The binder covers a surface on a bacterial thioredoxin-like fold domain. Part of that surface is a cysteine-bearing loop and the start of a helix, where positive side chains project. Beside it lie a largely hydrophobic helix face and another loop that offers both nonpolar side chains and exposed backbone.

Target sequence: MKLEILGTGCVKCRTLEENTRKAADSLGMPYELEKVCEIAEIVKRGVIMTPALMVDGKVKSMGKVLTPAEITTILSDGGGHQTKGGGCE

Starting binder, a helical miniprotein of 88 residues: SALMKFRRNLELLKRVKSNLVKRAAASAMIDLAEEIEMHSRAKRELRRIIRKLKKIRKEAAKRPPSERKLRRLIRKTEKLFNKVEANN

A model of the two together, with the target as the first chain:
């Protein structure tokens, strides 16, 4: 499962990352998490509002900080698409 | 620092031609401004900055956007942020 956190490293971005790790860990699913920090790369992924969460190449949320419960629901409904991504940190 | 990240995105906003990039940069800057506001003496200036960034995002989404209005909003945003930088 590929998880991408899109954002510039603000407090909201860090909170979304933490909540995403909590949700994925609680489900016991193997995952890779990457952070995308460059605005140009964020826009290439179809995202214009940060922070954003992508799961297996699909945008699941943008412009809000999801709670661990909301992310758990999203990951439980997930499809099996994967995309490659780069880290920004 | 959030101040340095805000400045970096402001410089990007001033030079980019892409309205999608303008919208994304403005969104990131709103988040950074909210973070700065929590710890800054310049709260009034930052709240005004956030309002202008929301207007930039809205205007950049129009078809077509007013380039003149965007330039004015960006200039006013920078003027306010210069005050924030001077007071920190």
């Amino acid at each position: 499962m590929k998880l991408e956190i899109l954002g510039t490293g603000c407090v909201k971005c860090r909170t979304l990352e933490e909540n995403t790790r909590k949700a994925a860990d609680s489900l016991g699913m193997p995952y890779e998490l990457e952070k995308v920090c460059e605005i140009a790369e964020i826009v290439k992924r179809g995202v214009i509002m940060t922070p954003a969460l992508m799961v297996d190449g699909k945008v699941k949320s943008m412009g809000k900080v999801l709670t661990p419960a909301e992310i758990t629901t999203i990951l439980s409904d997930g499809g099996g698409h994967q995309t490659k991504g780069g880290g920004c940190e | 620092s959030a101040l340095m990240k805000f400045r970096r995105n402001l410089e990007l906003l001033k030079r980019v031609k892409s309205n999608l990039v303008k919208r994304a940069a403005a969104s990131a800057m709103i988040d950074l401004a909210e973070e700065i506001e929590m710890h800054s003496r310049a709260k009034r200036e930052l709240r005004r900055i956030i309002r202008k960034l929301k207007k930039i995002r809205k205007e950049a989404a129009k078809r077509p956007p007013s380039e003149r209005k965007l330039r004015r909003l960006i200039r006013k945003t920078e003027k306010l942020f210069n005050k924030v930088e001077a007071n920190n």

All structures here are computed, and so is every verdict on whether a mutation helps, hurts or leaves binding alone; nothing is measured.

In the starting model, the binder's second helix makes most of the contact. Its L20, V21 and A24 meet the target's V43 and I48, and its S27 hydrogen-bonds to the backbone of target T50. Further along, its D31, E34 and E35 face the target's K12 and R14. Each mutation below is made in the binder, on the best design so far.

## Mutant 1: L12E

L12, in the binder's first helix, rests against the target's I39. Is the L12E mutant predicted to be a stronger binder?

No, it is predicted to bind about as well, and L12 stays. The glutamate gives up I39 and only grazes the target's A40. Since a charged side chain can replace the leucine at no clear cost, this hydrophobic contact probably contributes little.

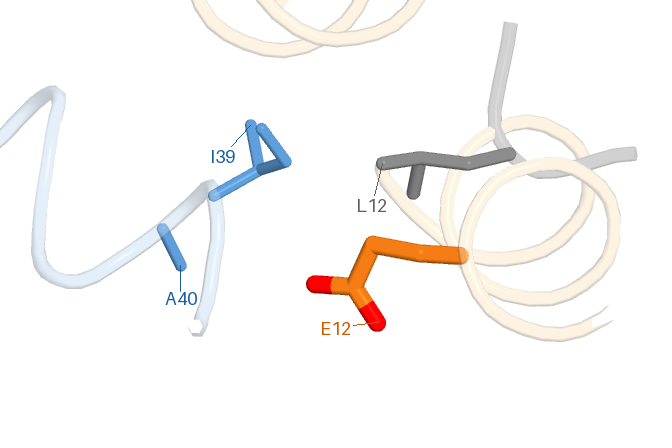
L12E beside target I39 and A40, with the old side chain in gray, the new one in orange and the target's residues in blue. Only one of the repeated predictions is pictured each time, with dashes for its possible hydrogen bonds; the text counts only contacts that most of the models share.

## Mutant 2: E35N

E35, in the binder's second helix, lies against target V11, hydrogen-bonds to its backbone and forms a salt bridge with target R14. Does the model preserve binding in the E35N mutant?

No, predicted binding is greatly reduced, and E35 is retained. The mutant cannot be placed reliably on the target, so its contacts are unknown. Asparagine is shorter and neutral, and probably lacks the reach and charge to serve both the V11 backbone and R14.

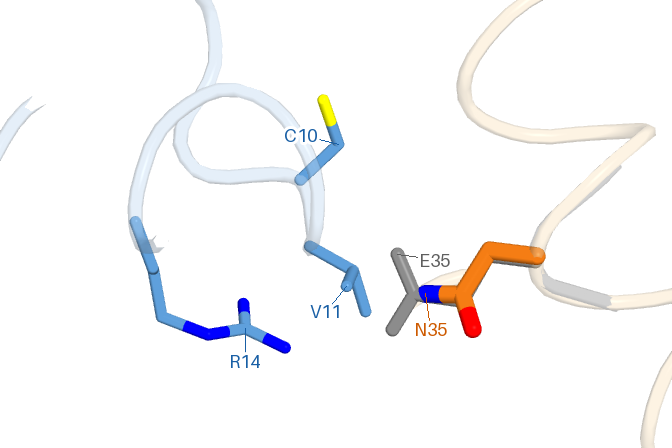
E35N, laid onto the earlier design's pose, with target C10, V11 and R14.

## Mutant 3: A28L

A28, midway along the binder's second helix, lightly brushes the target's T8, I39 and T50. How does A28L compare with the best design so far?

It probably underperforms, and is set aside. No dependable bound structure emerges. The light contacts of alanine might suggest a cavity to fill, but the space may be too tight for a branched leucine.

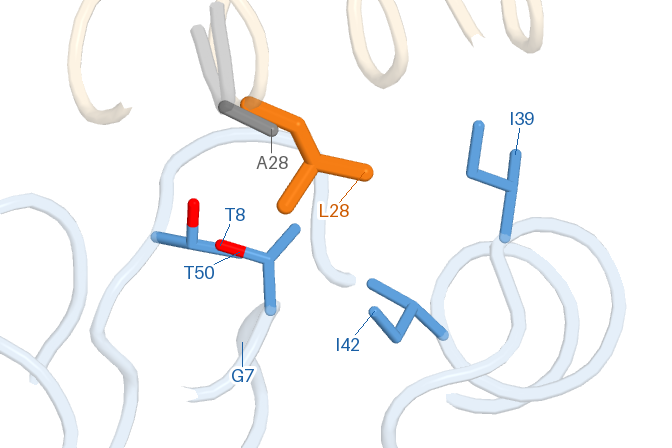
A28L among target G7, T8, I39, I42 and T50.

## Mutant 4: A28T and E35R

This mutant changes both the binder's A28, near target T8, I39 and T50, and its E35, which engages target V11 and R14. Would it outcompete the best design so far?

No, it is predicted to lose by a wide margin, and neither mutation is kept. Its position on the target is uncertain. Arginine would put a positive charge near R14, a plausible source of repulsion, while threonine adds a branch in close quarters. Because they arrive together, the loss cannot be assigned to either.

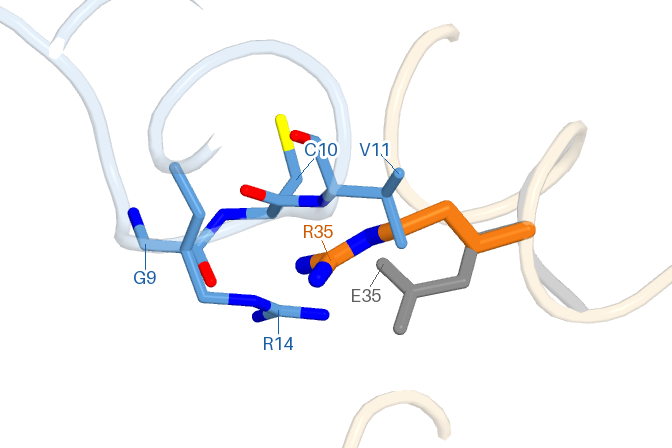
E35R from the double mutant, laid onto the earlier design's pose, with target G9, C10, V11 and R14.

## Mutant 5: D31N

The binder's D31, in the second helix, sits against target C10 and forms a salt bridge with target K12. Is D31N likely to harm binding?

No, the predicted benefit is large, and this becomes the best design so far. N31 keeps the C10 contact, meets K12 through a hydrogen bond, and adds a hydrogen bond to the backbone of target T50. The binder's A28 also settles against target T8.

Asparagine is nearly the size of aspartate, but its amide can donate hydrogen bonds as well as accept them. That versatility, with no charge to strip of water, probably suits this site better than a salt bridge does.

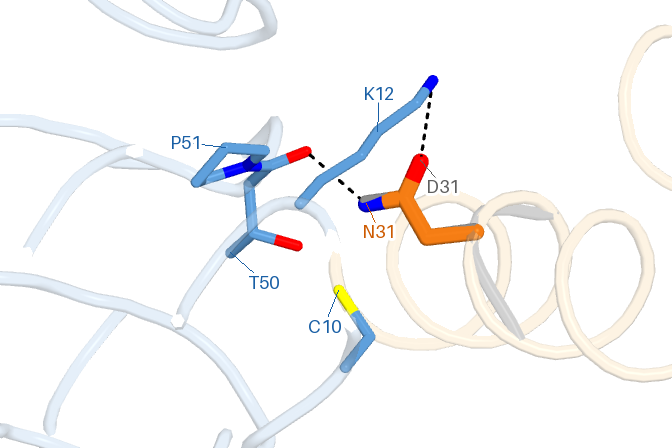
D31N with target C10, K12, T50 and P51.

## Mutant 6: L20R

In the design carrying N31, the binder's L20, early in the second helix, leans on target V43. Is L20R expected to enhance affinity, reduce it or be neutral?

It comes out neutral in the prediction, and L20 stays. Arginine only skims the target's V43, G46, V47 and I48. The position probably lies at the rim of the interface, where a flexible side chain can keep its charge in water.

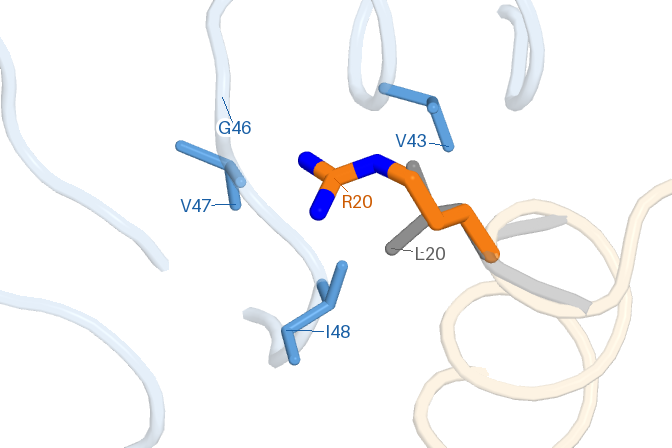
L20R near target V43, G46, V47 and I48.

## Mutant 7: A28E

The binder's A28 now rests against target T8. Does A28E make a stronger binder in the model?

No, it is predicted to be weaker, and alanine remains. E28 touches the target's G7, T8, I39 and T50, hydrogen-bonding to both threonines and to the T8 backbone. The binder's N31 gains a bond to the T50 side chain. Its K5, meanwhile, loses a backbone bond to target G9 and moves away from the like charge of target R14.

Extra contacts do not guarantee a better design. Burying a carboxylate may cost more than these bonds repay, and the leucine result also suggests that added bulk is unwelcome here.

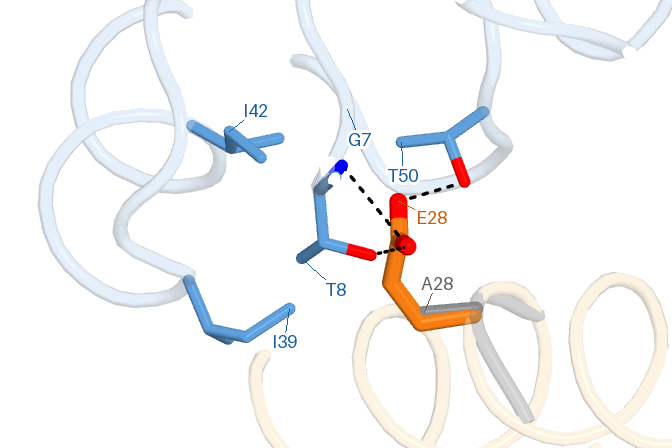
A28E among target G7, T8, I39, I42 and T50.

## Mutant 8: R15K

R15, in the binder's first helix, makes no lasting contact with the target. Is predicted binding preserved in the R15K mutant?

Yes, it is essentially preserved, and with no gain R15 stays. Lysine makes no lasting contact either. Exchanging one positive side chain for another away from the target probably leaves the interface undisturbed.

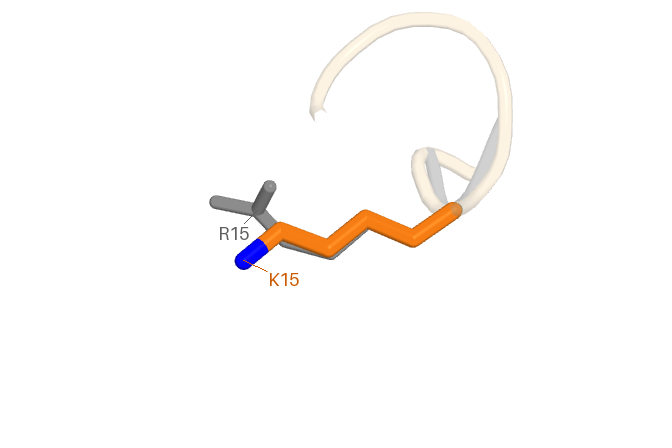
R15K, with no target residue close enough to be drawn.

## Mutant 9: A24R

The binder's A24, in the second helix, lies against target I48. How does A24R fare against the best design so far?

It probably underperforms badly, and is dropped. The model finds no trustworthy way to seat it. Alanine lets a helix approach a hydrophobic surface closely, whereas arginine would likely crowd that surface and bring a charge into it.

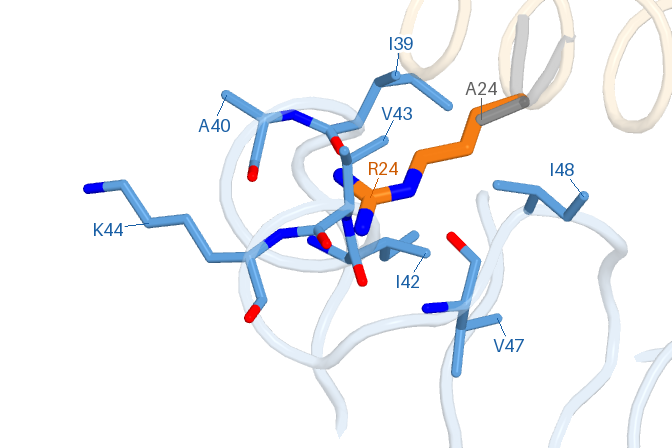
A24R, laid onto the earlier design's pose, with nearby target residues including I39, V43, V47 and I48.

## Mutant 10: L12F

The binder's L12 still touches target I39. Would the L12F mutant outcompete the best design so far?

No, it would plausibly lose, so leucine stays. Phenylalanine keeps the I39 contact. Elsewhere, the binder's L20 picks up target I48, and its N31 trades the hydrogen bond to target K12 for one to the T50 side chain. These shifts do not clearly explain the loss. Given that glutamate is tolerated here, the rigid ring may be nudging the binder out of position.

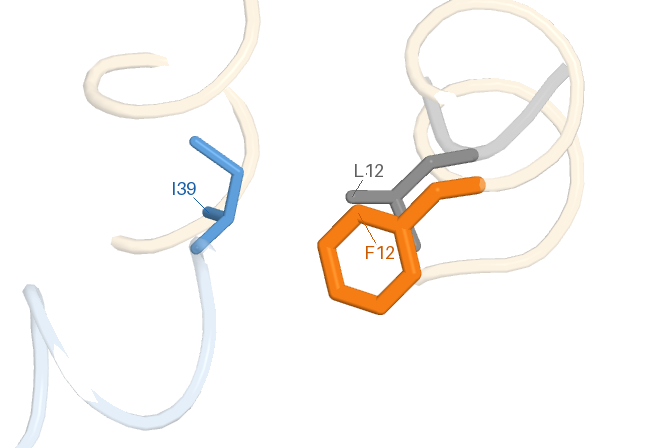
L12F beside target I39.

## Mutant 11: N31Y

The binder's N31 touches target C10 and hydrogen-bonds to K12 and the T50 backbone. Is N31Y likely to be harmful?

Yes, the predicted harm is severe, and N31 is kept. No convincing complex is obtained. Tyrosine can form hydrogen bonds, but its hydroxyl sits at the far end of a large ring. The site appears to need a compact side chain with its polar atoms close to the helix.

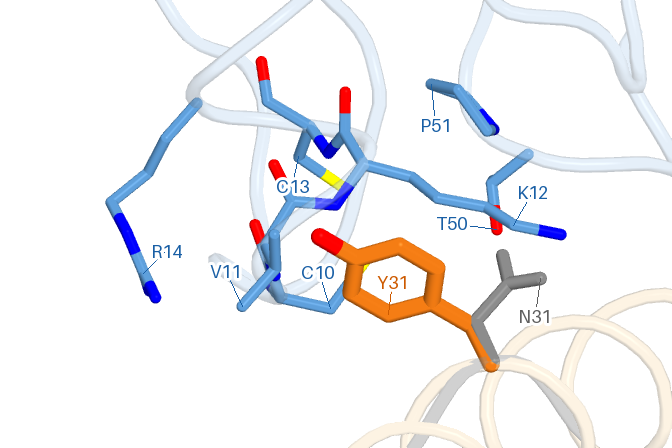
N31Y, laid onto the earlier design's pose, with nearby target residues including C10, K12, T50 and P51.

## Mutant 12: L20Y

The binder's L20 lies against target V43. In the prediction, is L20Y affinity-enhancing, affinity-reducing or affinity-neutral?

It is predicted to reduce affinity, and is not carried forward. Tyrosine contacts target I48 instead, and the binder's R57 comes to rest on target M49. However, the binder's S27 loses its hydrogen bond to the T50 backbone. A stiff ring may shift the helix in a way that flexible arginine does not.

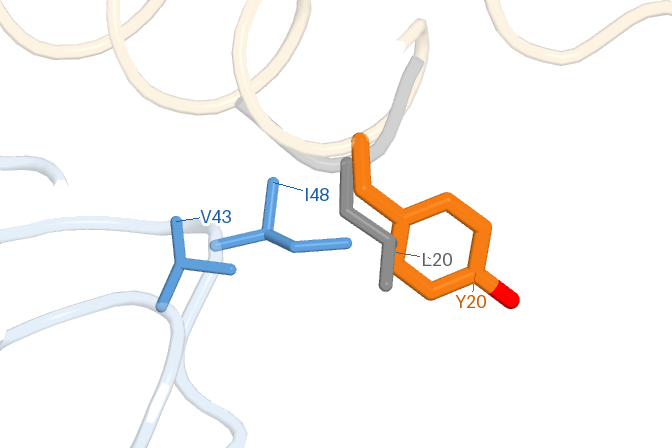
L20Y with target V43 and I48.

## Mutant 13: A24E

The binder's A24 remains in contact with target I48. Is the A24E mutant expected to bind more strongly?

No, it is predicted to be far weaker, and A24 stays. Its bound arrangement is too uncertain to read. Both a positive and a negative replacement fare badly, so the sign of the charge is probably not the issue. Size, buried charge or both may be responsible.

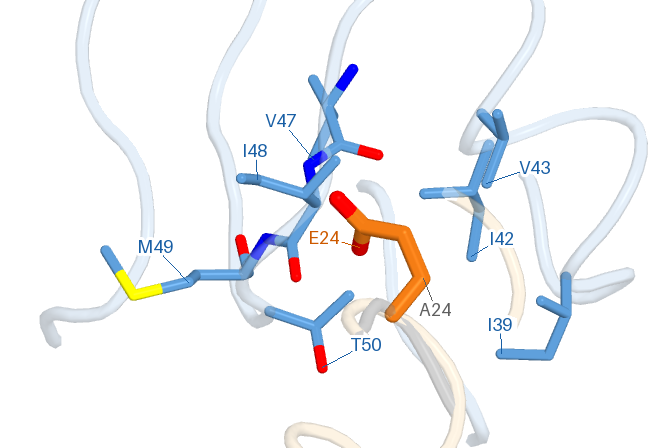
A24E, laid onto the earlier design's pose, with nearby target residues including I39, V43, I48 and T50.

## Mutant 14: L32E

L32, in the binder's second helix, sits against target C10. Is binding preserved when L32E is modelled?

It is predicted to be preserved and improved, so E32 joins N31 in the best design so far. The glutamate hydrogen-bonds to target T8. The binder's K5 gains a bond to the T8 backbone and its N31 a bond to the T50 side chain, while its A28 eases away from T8. Polar partners seem to suit this target loop better than the leucine does, perhaps because the glutamate can reach the threonine while staying partly in water.

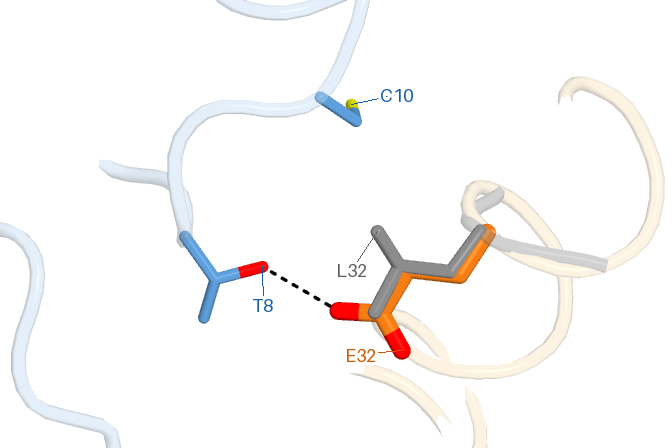
L32E with target T8 and C10.

## Mutant 15: N9H

N9, in the binder's first helix, makes only glancing contact with target T8 and I39. How does N9H measure up to the best design so far?

It probably outperforms it, and H9 is carried forward alongside N31 and E32. Histidine lies properly against T8. Its ring likely closes a gap that asparagine leaves, while remaining polar enough for this loop.

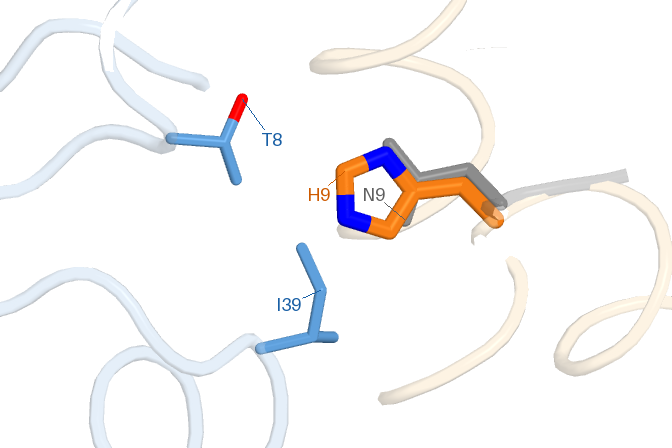
N9H near target T8 and I39.

## Mutant 16: L20R

In the design carrying H9, N31 and E32, the binder's L20 only grazes target V43 and I48. Would L20R outcompete the best design so far in this setting?

Plausibly not; the two look evenly matched, and leucine stays. Arginine now lies along I48, with no predicted benefit. Tolerance in both backgrounds supports the idea that this rim position accepts a flexible side chain.

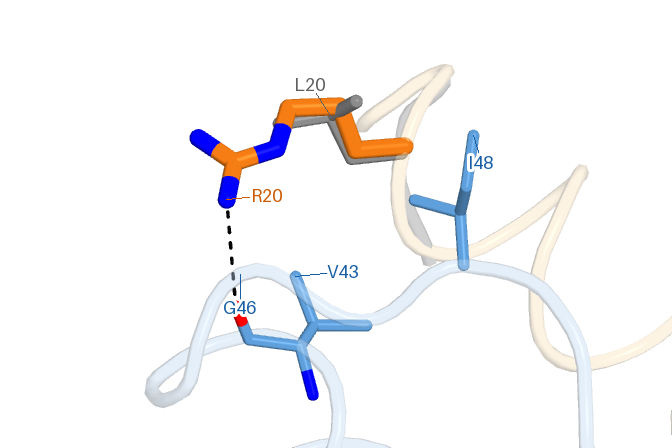
L20R near target V43, G46 and I48.

## Mutant 17: R23M and R57H

The binder's R23, in the second helix, rests on target I48, and its R57, in the third, just reaches target M49. Is making R23M and R57H together likely to harm binding?

No, it is likely beneficial, and both mutations are kept. M23 maintains the I48 contact. H57 lies against M49 and hydrogen-bonds to the I48 backbone, and the binder's S27 also gains contact with M49. Methionine is a natural partner for isoleucine, and histidine offers both a flat surface and a hydrogen bond. Either or both could account for the gain, since neither is tested alone.

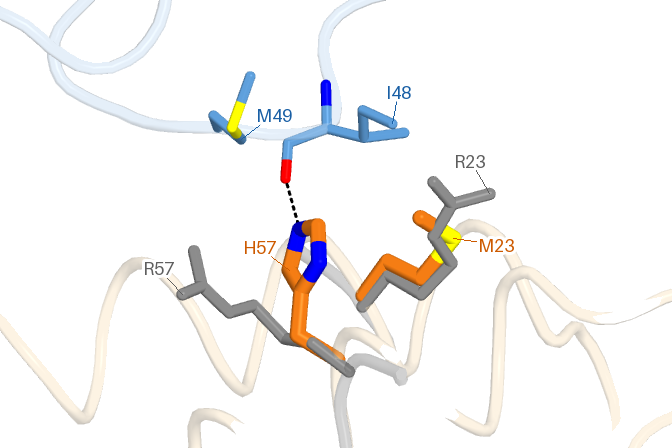
R57H and R23M with target I48 and M49.

## What this target wants from a binder

The best design overall carries N9H, R23M, D31N, L32E and R57H. It is predicted to bind far better than the start, with a confidently modelled interface.

Final sequence: SALMKFRRHLELLKRVKSNLVKMAAASAMINEAEEIEMHSRAKRELRRIIRKLKKIHKEAAKRPPSERKLRRLIRKTEKLFNKVEANN

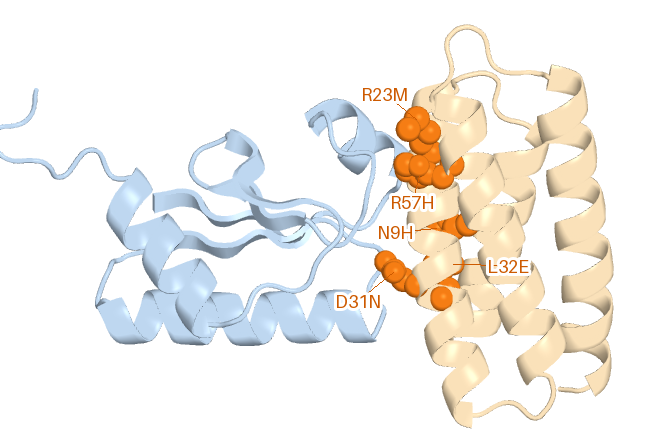
The whole final complex, with the target in pale blue, the binder in pale orange and the side chains that differ from the start as orange spheres.

The predictions favor a second helix that approaches the target closely, with alanine at binder positions 24 and 28. They favor a compact, neutral amide at 31, where asparagine touches target C10 and hydrogen-bonds to T50, which S27 also engages. Glutamate is favored at 35, reaching the target's V11 backbone and R14. The binder's E34 pairs with target K12, though it is never varied.

Around target T8, the predictions favor glutamate at binder position 32 and histidine at 9, with K5 bonding to the backbone. At target I48 and M49, they favor the binder's M23 and H57 as a pair. The binder's L12, L20 and V21 cover target I39 and V43, although 12 tolerates glutamate and 20 tolerates arginine.

The predictions disfavor long, charged side chains at binder position 24, leucine or glutamate at 28, the aromatic rings tried at 12, 20 and 31, and losing the glutamate at 35. Across this surface, they appear to reward close fit and well-placed hydrogen bonds more than added bulk.